Q: What is the target, and where is its site?

A: It is a BolA-like protein from the yeast family Debaryomycetaceae. The site spans a short N-terminal strand, its flanking loops and the following helix. All structures and binding effects here are computed, not measured.

Q: The target sequence is MSNPSTIIKSSDAPGPIEESIVEKLVNNLNPSYLKIANDSSKHAHHAGIRGATNVTESHFRIEVISNEFEGKNMPTRHRLIYSLLDDELKNKGVHALQMKTKTETESKK

The starting nanobody, numbered sequentially rather than by an antibody scheme, is EVQLQASGGGLVQPGGSLRLSCAASGITISNYRMSWYRQAPGKQREVVATIYTNGALLYQDSVEGRFTISRDMAKNTVYLQMNSLKPEDTAVYFCNARKGYDSPEDYWGQGTQVTVSS

The predicted pose of the binder on its target:
């Protein structure tokens, strides 16, 4: 009954790429907290000028609190996330992914 | 073959409650990410609540604290308990079952209308 759920903050009307990112991170990192923000509108004219086909889901910020990061330095945590999202980055037109990563212990300090 | 039967919508006064049900057949809901979406006239369809296979929950900010998504595995049914309803909750509500981003298994139920009006 009173099992606290993972806190997930995402767009009210997420596109398919945002939904995939959330699902992959939830399933693979089992986070206590995940926040994702779609920043693509700040960059849409640059992507359109360059002829990009993905102008609506190209830029994301994420914040992840997960004990899967225990024992991993920052470059290792980022590499893990990049590997989980390889398809989105290489094939789906995600151009930028900003990350904040913490363990649960780190988030309490 | 796969069917998601959404029900429980209706007309309710502000502050009232409704319980939406999504009875699934042709799949076992524990193997799927289960979501409720809604779409008001002239607006994009938006996610309301999601329960992931590992039990993690996602709620839209505007419904958090008022709505509760849950599963009954014995009945293979997903629920959305909607409390403290507001006029802005007026929409057609849809049940969705999905197994992964690239999976062809992405099933949608028929919508059920929720209208909150005095």
């Amino acid at each position: 009954m009173s099992n606290p759920s993972t806190i997930i903050k995402s767009s009210d009307a997420p596109g398919p790429i945002e939904e995939s990112i959330v699902e992959k991170l939830v399933n693979n990192l089992n986070p206590s907290y995940l926040k994702i923000a779609n920043d693509s509108s700040k960059h849409a004219h640059h992507a359109g000028i360059r002829g990009a086909t993905n102008v609506t889901e190209s830029h994301f910020r994420i914040e992840v609190i997960s004990n899967e990061f225990e024992g991993k330095n920052m470059p290792t945590r980022h590499r893990l996330i990049y590997s989980l999202l390889d398809d989105e980055l290489k094939n789906k037109g995600v151009h930028a992914l900003q990350m904040k990563t913490k363990t649960e212990t780190e988030s309490k300090k | 073959e796969v069917q998601l039967q959404a029900s429980g919508g209706g007309l309710v006064q502000p502050g009232g409650s409704l319980r939406l049900s999504c009875a699934a057949s042709g799949i076992t809901i524990s193997n799927y990410r289960m979501s409720w979406y809604r779409q008001a006239p002239g607006k994009q369809r938006e996610v309301v609540a999601t329960i992931y296979t590992n039990g993690a929950l996602l709620y839209q900010d505007s419904v958090e604290g008022r709505f509760t998504i849950s599963r009954d595995m014995a009945k293979n049914t997903v629920y959305l308990q909607m409390n403290s309803l507001k006029p802005e909750d007026t929409a057609v509500y849809f049940c969705n079952a999905r197994k992964g981003y690239d999976s062809p298994e992405d099933y949608w139920g028929q919508g059920t209308q929720v209208t909150v009006s005095s």

How do they meet?

A: The binder's CDR2 lies against target I8 and the helix, while CDR3's R98 forms a salt bridge with target E19. In the framework, Y37 hydrogen-bonds to E19, V47 pairs backbones with target D12, and D61 and E64 bridge to target K9.

Q: What does N54L/L58I/G100W do to the binder?

A: It is a large predicted loss, with no reliable pose. In CDR2, leucine cannot keep N54's hydrogen bond to target N30, and isoleucine reshapes the side chain resting on I8. CDR3's G100 only grazes E23, where tryptophan may be too bulky.

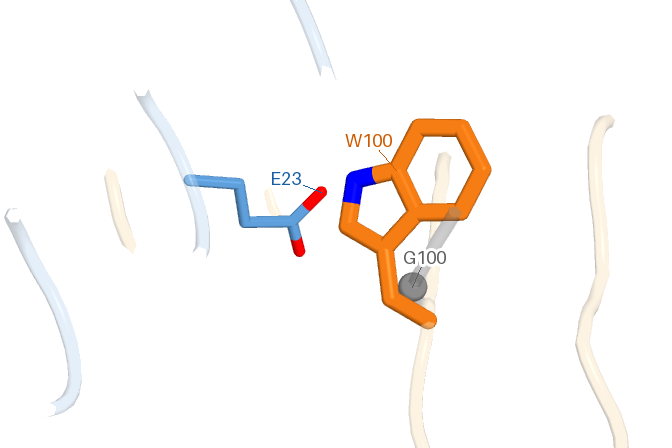
G100W overlaid on the earlier pose near target E23, with the old side chain gray, the new orange and target residues blue. In every panel, a dashed line is a polar contact in that particular model; the description keeps to bonds found in a majority of the models.

Q: How about R33L/Y52L/D102P?

A: This candidate underperforms in silico and has no dependable placement. It removes CDR1's positive charge near target E19 and E23, the Y52 ring lying on I8, E23 and V26, and CDR3's D102 salt bridge to K92. Any of these could matter.

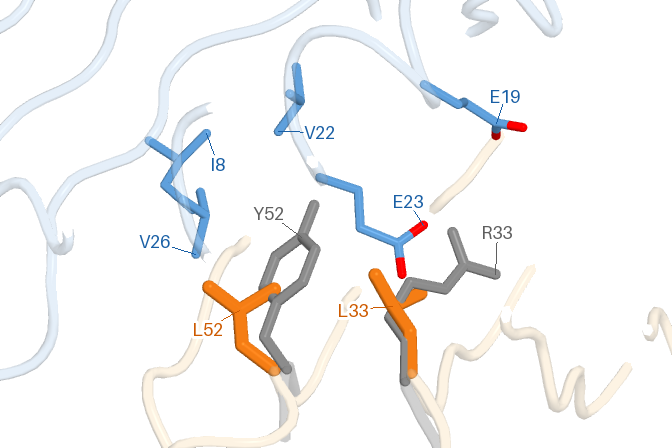
Y52L and R33L overlaid on the earlier pose, with target I8, E19, V22, E23 and V26.

Q: And L57I/Y101T?

A: The pair is expected to hurt, and the pose is uncertain. Binder L57 only brushes target T6 and I8, but Y101 rests on P16 and S20, a surface that the smaller threonine may cover poorly.

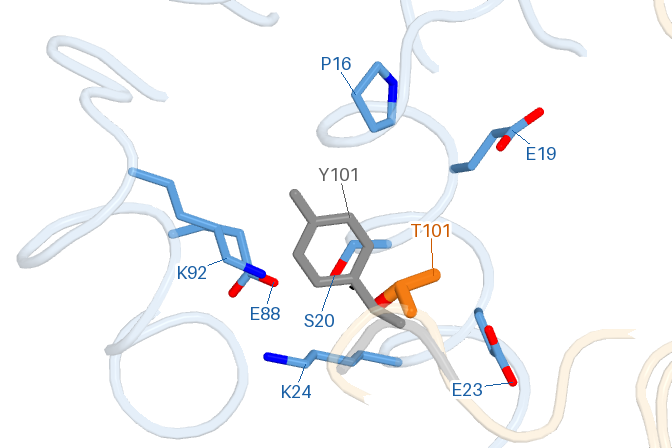
Y101T with target P16, E19, S20, E23, K24, E88 and K92.

Q: What happens with N54T/Y59Q/G100S?

A: It outperforms the start in silico and becomes the current lead. Binder T54 gives up the N30 hydrogen bond and sits lightly against V26 and N27, while S100, like the glycine, just grazes E23. Q59 forms a backbone hydrogen bond with I8, which tyrosine only brushed.

Elsewhere, binder L57 gains backbone bonds to T6 and I8, R33 bridges to E19, and D102 is no longer close to the like-charged D87. Better pairing of CDR2 with the target strand may explain the gain, though no single mutation can be credited.

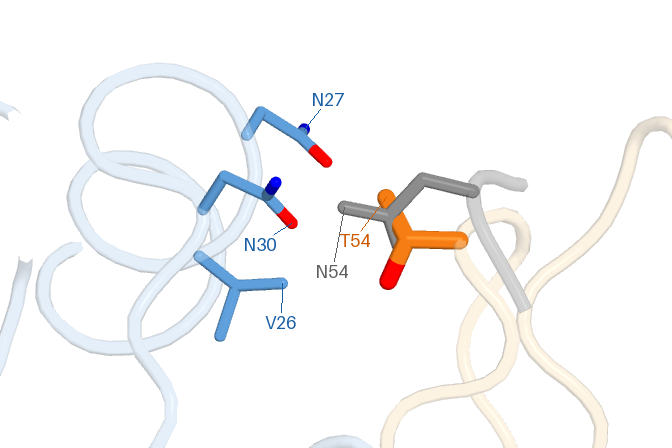
N54T with target V26, N27 and N30.

Q: From that lead, what about Y52D/L58I/R98S?

A: By the model, it is much less likely to bind, and no convincing pose emerges. Aspartate puts a charge where binder Y52 covers the hydrophobic I8 and V22, L58's contact with I8 is altered, and serine cannot replace R98's salt bridge to E19.

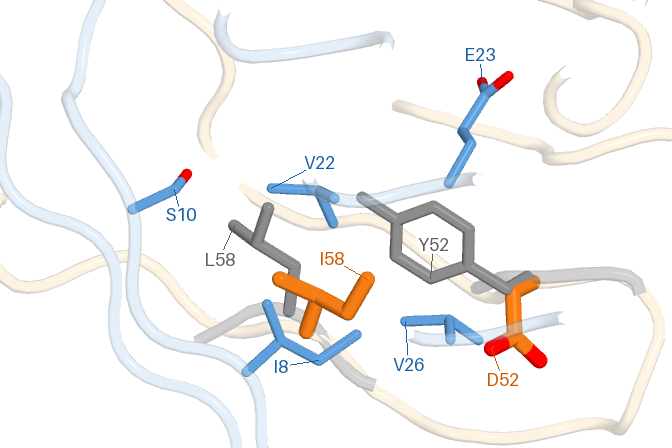
Y52D and L58I overlaid on the earlier pose, with target I8, S10, V22, E23 and V26.

Q: How does Q59Y/R98K/S100G compare?

A: It is predicted to be harmful. Restoring the binder's tyrosine loses the backbone bond to I8, and Q60 loses its bond to S11's backbone. Glycine still grazes E23. K98 keeps the charge but holds no steady contact, suggesting that arginine's reach or forked tip matters at E19.

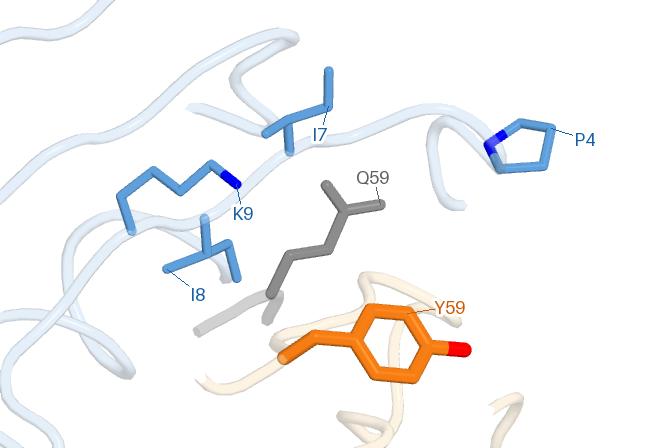
Q59Y with target P4, I7, I8 and K9.

Q: What of L58M/Q59V/Y101N?

A: The predicted loss is large. Binder M58 still lies on I8, but V59 lacks the backbone bond to it. N101 keeps the S20 contact and backbone bond to E23 and adds a bond to E19's backbone, yet loses tyrosine's packing on E23 and K24. The R33–E19 and Q60–S11 links also go, so the damage may be spread out.

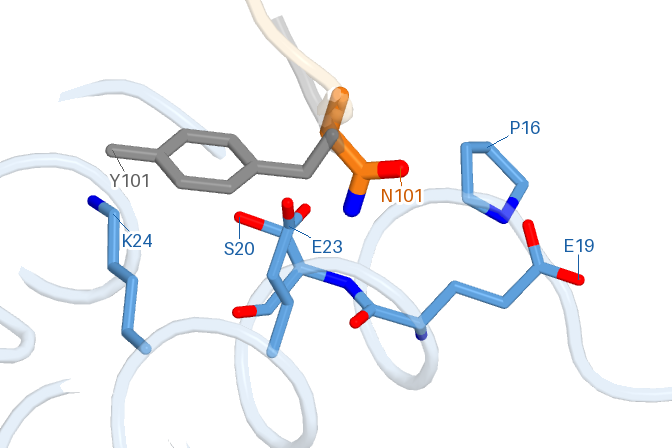
Y101N with target P16, E19, S20, E23 and K24.

Q: And N31T/R33A, both in CDR1?

A: It underperforms the current lead in silico. Neither side chain at binder position 31 holds a steady contact. Alanine removes R33's salt bridge to E19, and Y101 shifts from E23 and K24 toward P16. Either change could contribute.

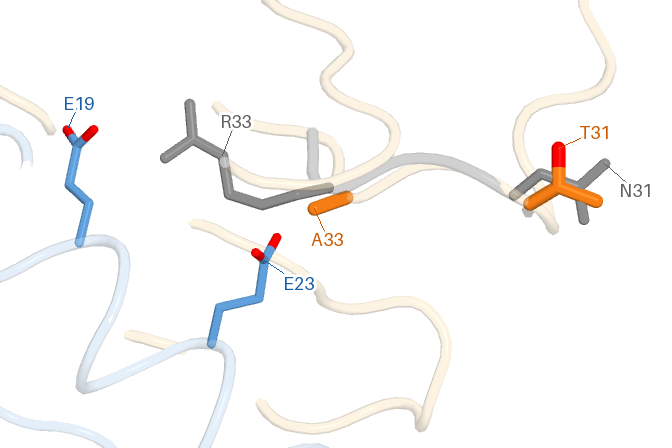
R33A and N31T with target E19 and E23.

Q: What does Y52G/Y101I do?

A: It is expected to hurt badly, and leaves no trustworthy pose. Glycine strips away the binder's ring on I8 and V22, while isoleucine replaces the one across S20, E23 and K24. Both patches probably suit a broad side chain.

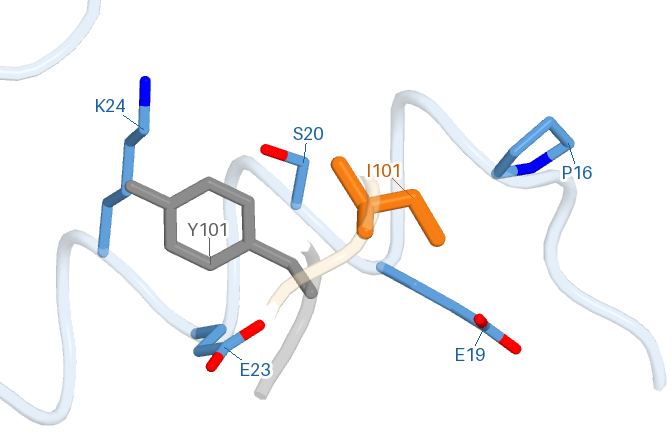
Y101I with target P16, E19, S20, E23 and K24.

Q: How does L58F/R98N fare?

A: It falls far behind in silico, without a settled pose. Phenylalanine may crowd binder L58's place on I8, and the short, neutral asparagine cannot form a salt bridge with E19.

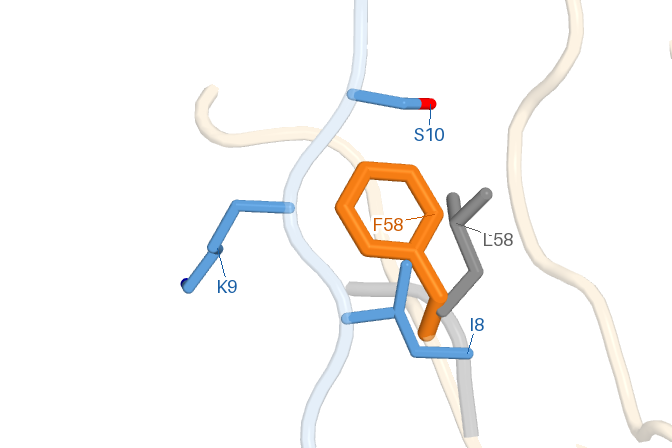
L58F overlaid on the earlier pose, with target I8, K9 and S10.

Q: And L57F/L58F?

A: The pair is predicted to be very harmful, again with an uncertain pose. Binder L57 bonds to T6 and I8 through its backbone, and L58 rests on I8. Adjacent rings may disturb that close strand pairing.

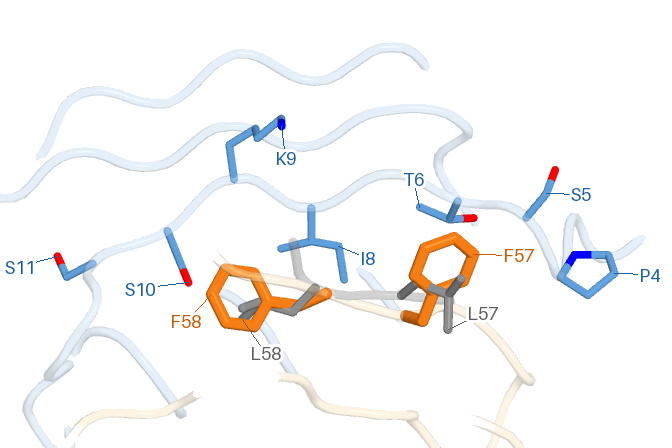
L57F and L58F with target P4, S5, T6, I8, K9, S10 and S11.

Q: What about T54L/R98K/Y101W?

A: It is less likely to bind, by the model. Binder W101 preserves tyrosine's packing on S20, E23 and K24 and its backbone bond to E23. However, L54 loses threonine's light touch on V26 and N27, and K98 only brushes E19. The lost salt bridge is a plausible cause.

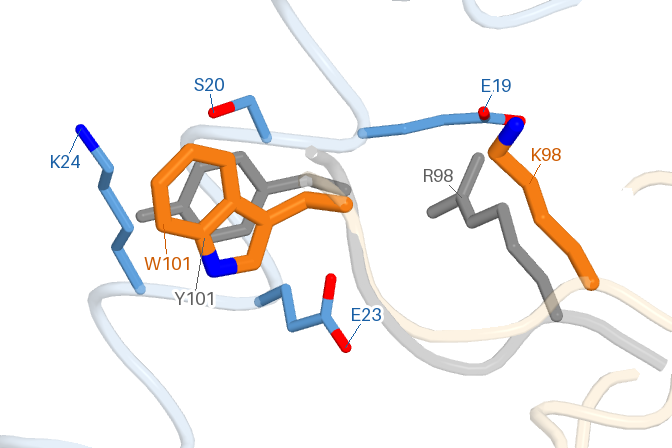
Y101W and R98K with target E19, S20, E23 and K24.

Q: How about L57E/S100D?

A: This is a large predicted loss, with no clear placement. Binder D100 would bring negative charge beside target E23, inviting repulsion, and glutamate might unsettle position 57's backbone pairing with T6 and I8.

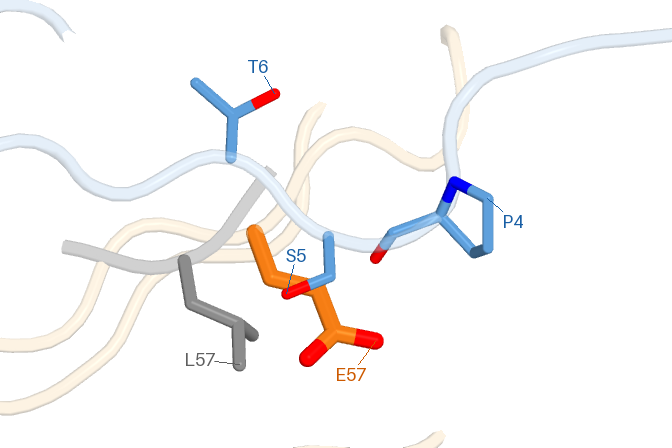
L57E with target P4, S5 and T6.

Q: What happens with L57V/R98E?

A: It is expected to hurt greatly, and no reliable pose appears. Valine could in principle keep the binder's backbone bonds to T6 and I8, so the likelier cause is E98, which turns attraction to E19 into repulsion.

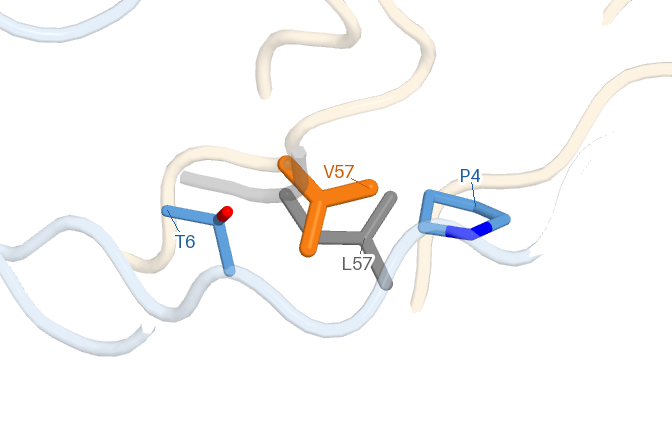
L57V with target P4 and T6.

Q: And R33A/D106N?

A: It is a large predicted gain and becomes the current lead. Binder A33 gives up the E19 salt bridge and just grazes E23, while CDR3's position 106 has no steady contact before or after. Binder T53 gains a hydrogen bond to N27, and S100 settles on E19 and S20. L57 loses its bond to T6, and Y101 its S20 contact and backbone bond to E23.

R33A also appears in the unfavorable N31T/R33A, so its partner mutation matters. Removing D106's charge may suit the acidic helix or reshape CDR3, but the contacts do not establish why.

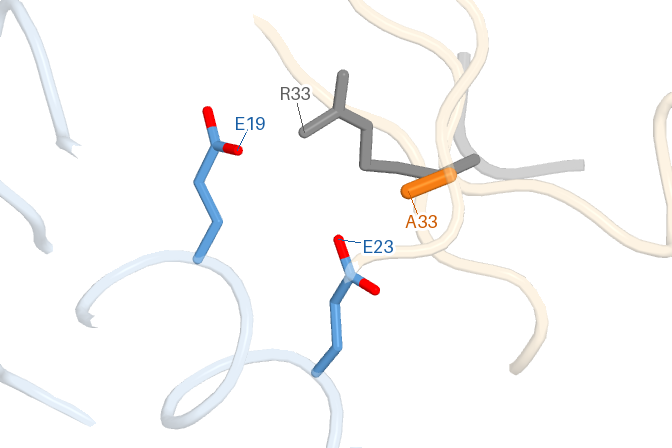
R33A with target E19 and E23.

Q: From there, what does T54N/R98H do?

A: It is predicted to be harmful. Binder N54 trades threonine's packing on V26 for a backbone hydrogen bond to S2. H98 hydrogen-bonds to E23 but loses arginine's salt bridges to E19 and E23, probably because histidine is shorter and mostly neutral.

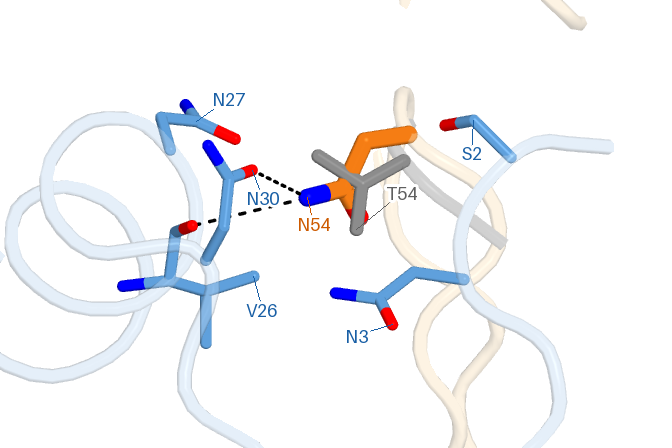
T54N with target S2, N3, V26, N27 and N30.

Q: Which design is best overall?

A: The one carrying R33A/N54T/Y59Q/G100S/D106N, which far outperforms the start in silico and has a confidently modelled interface.

Its sequence is EVQLQASGGGLVQPGGSLRLSCAASGITISNYAMSWYRQAPGKQREVVATIYTTGALLQQDSVEGRFTISRDMAKNTVYLQMNSLKPEDTAVYFCNARKSYDSPENYWGQGTQVTVSS

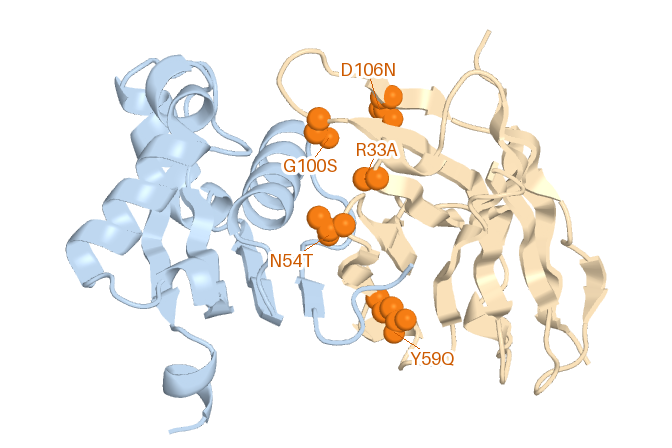
The final complex, with the target pale blue, the binder pale orange and side chains differing from the start as orange spheres.

Q: What does this target want from a binder?

A: The predictions favor a CDR2 that pairs with the target strand through L57's backbone, with leucine at 58 on I8 and an aromatic Y52 across I8, V22, E23 and V26. Small threonines at 53 and 54 meet N27 and V26. On the helix, they favor arginine at 98 bridging E19 and E23, a small polar S100 bonding to E23, and Y101 lying on E23 and K24 while bonding to N27. Framework Y37, V47, Q60 and D61 hold target E19, D12, S11 and K9, respectively.

The favored design also has A33, Q59 and N106, though their individual contributions are unresolved. The predictions argue against acidic residues facing E19 or E23, replacing R98 even with lysine, shrinking Y52 or Y101, and adding rings at 57 and 58, with the caution that every candidate changes several positions together.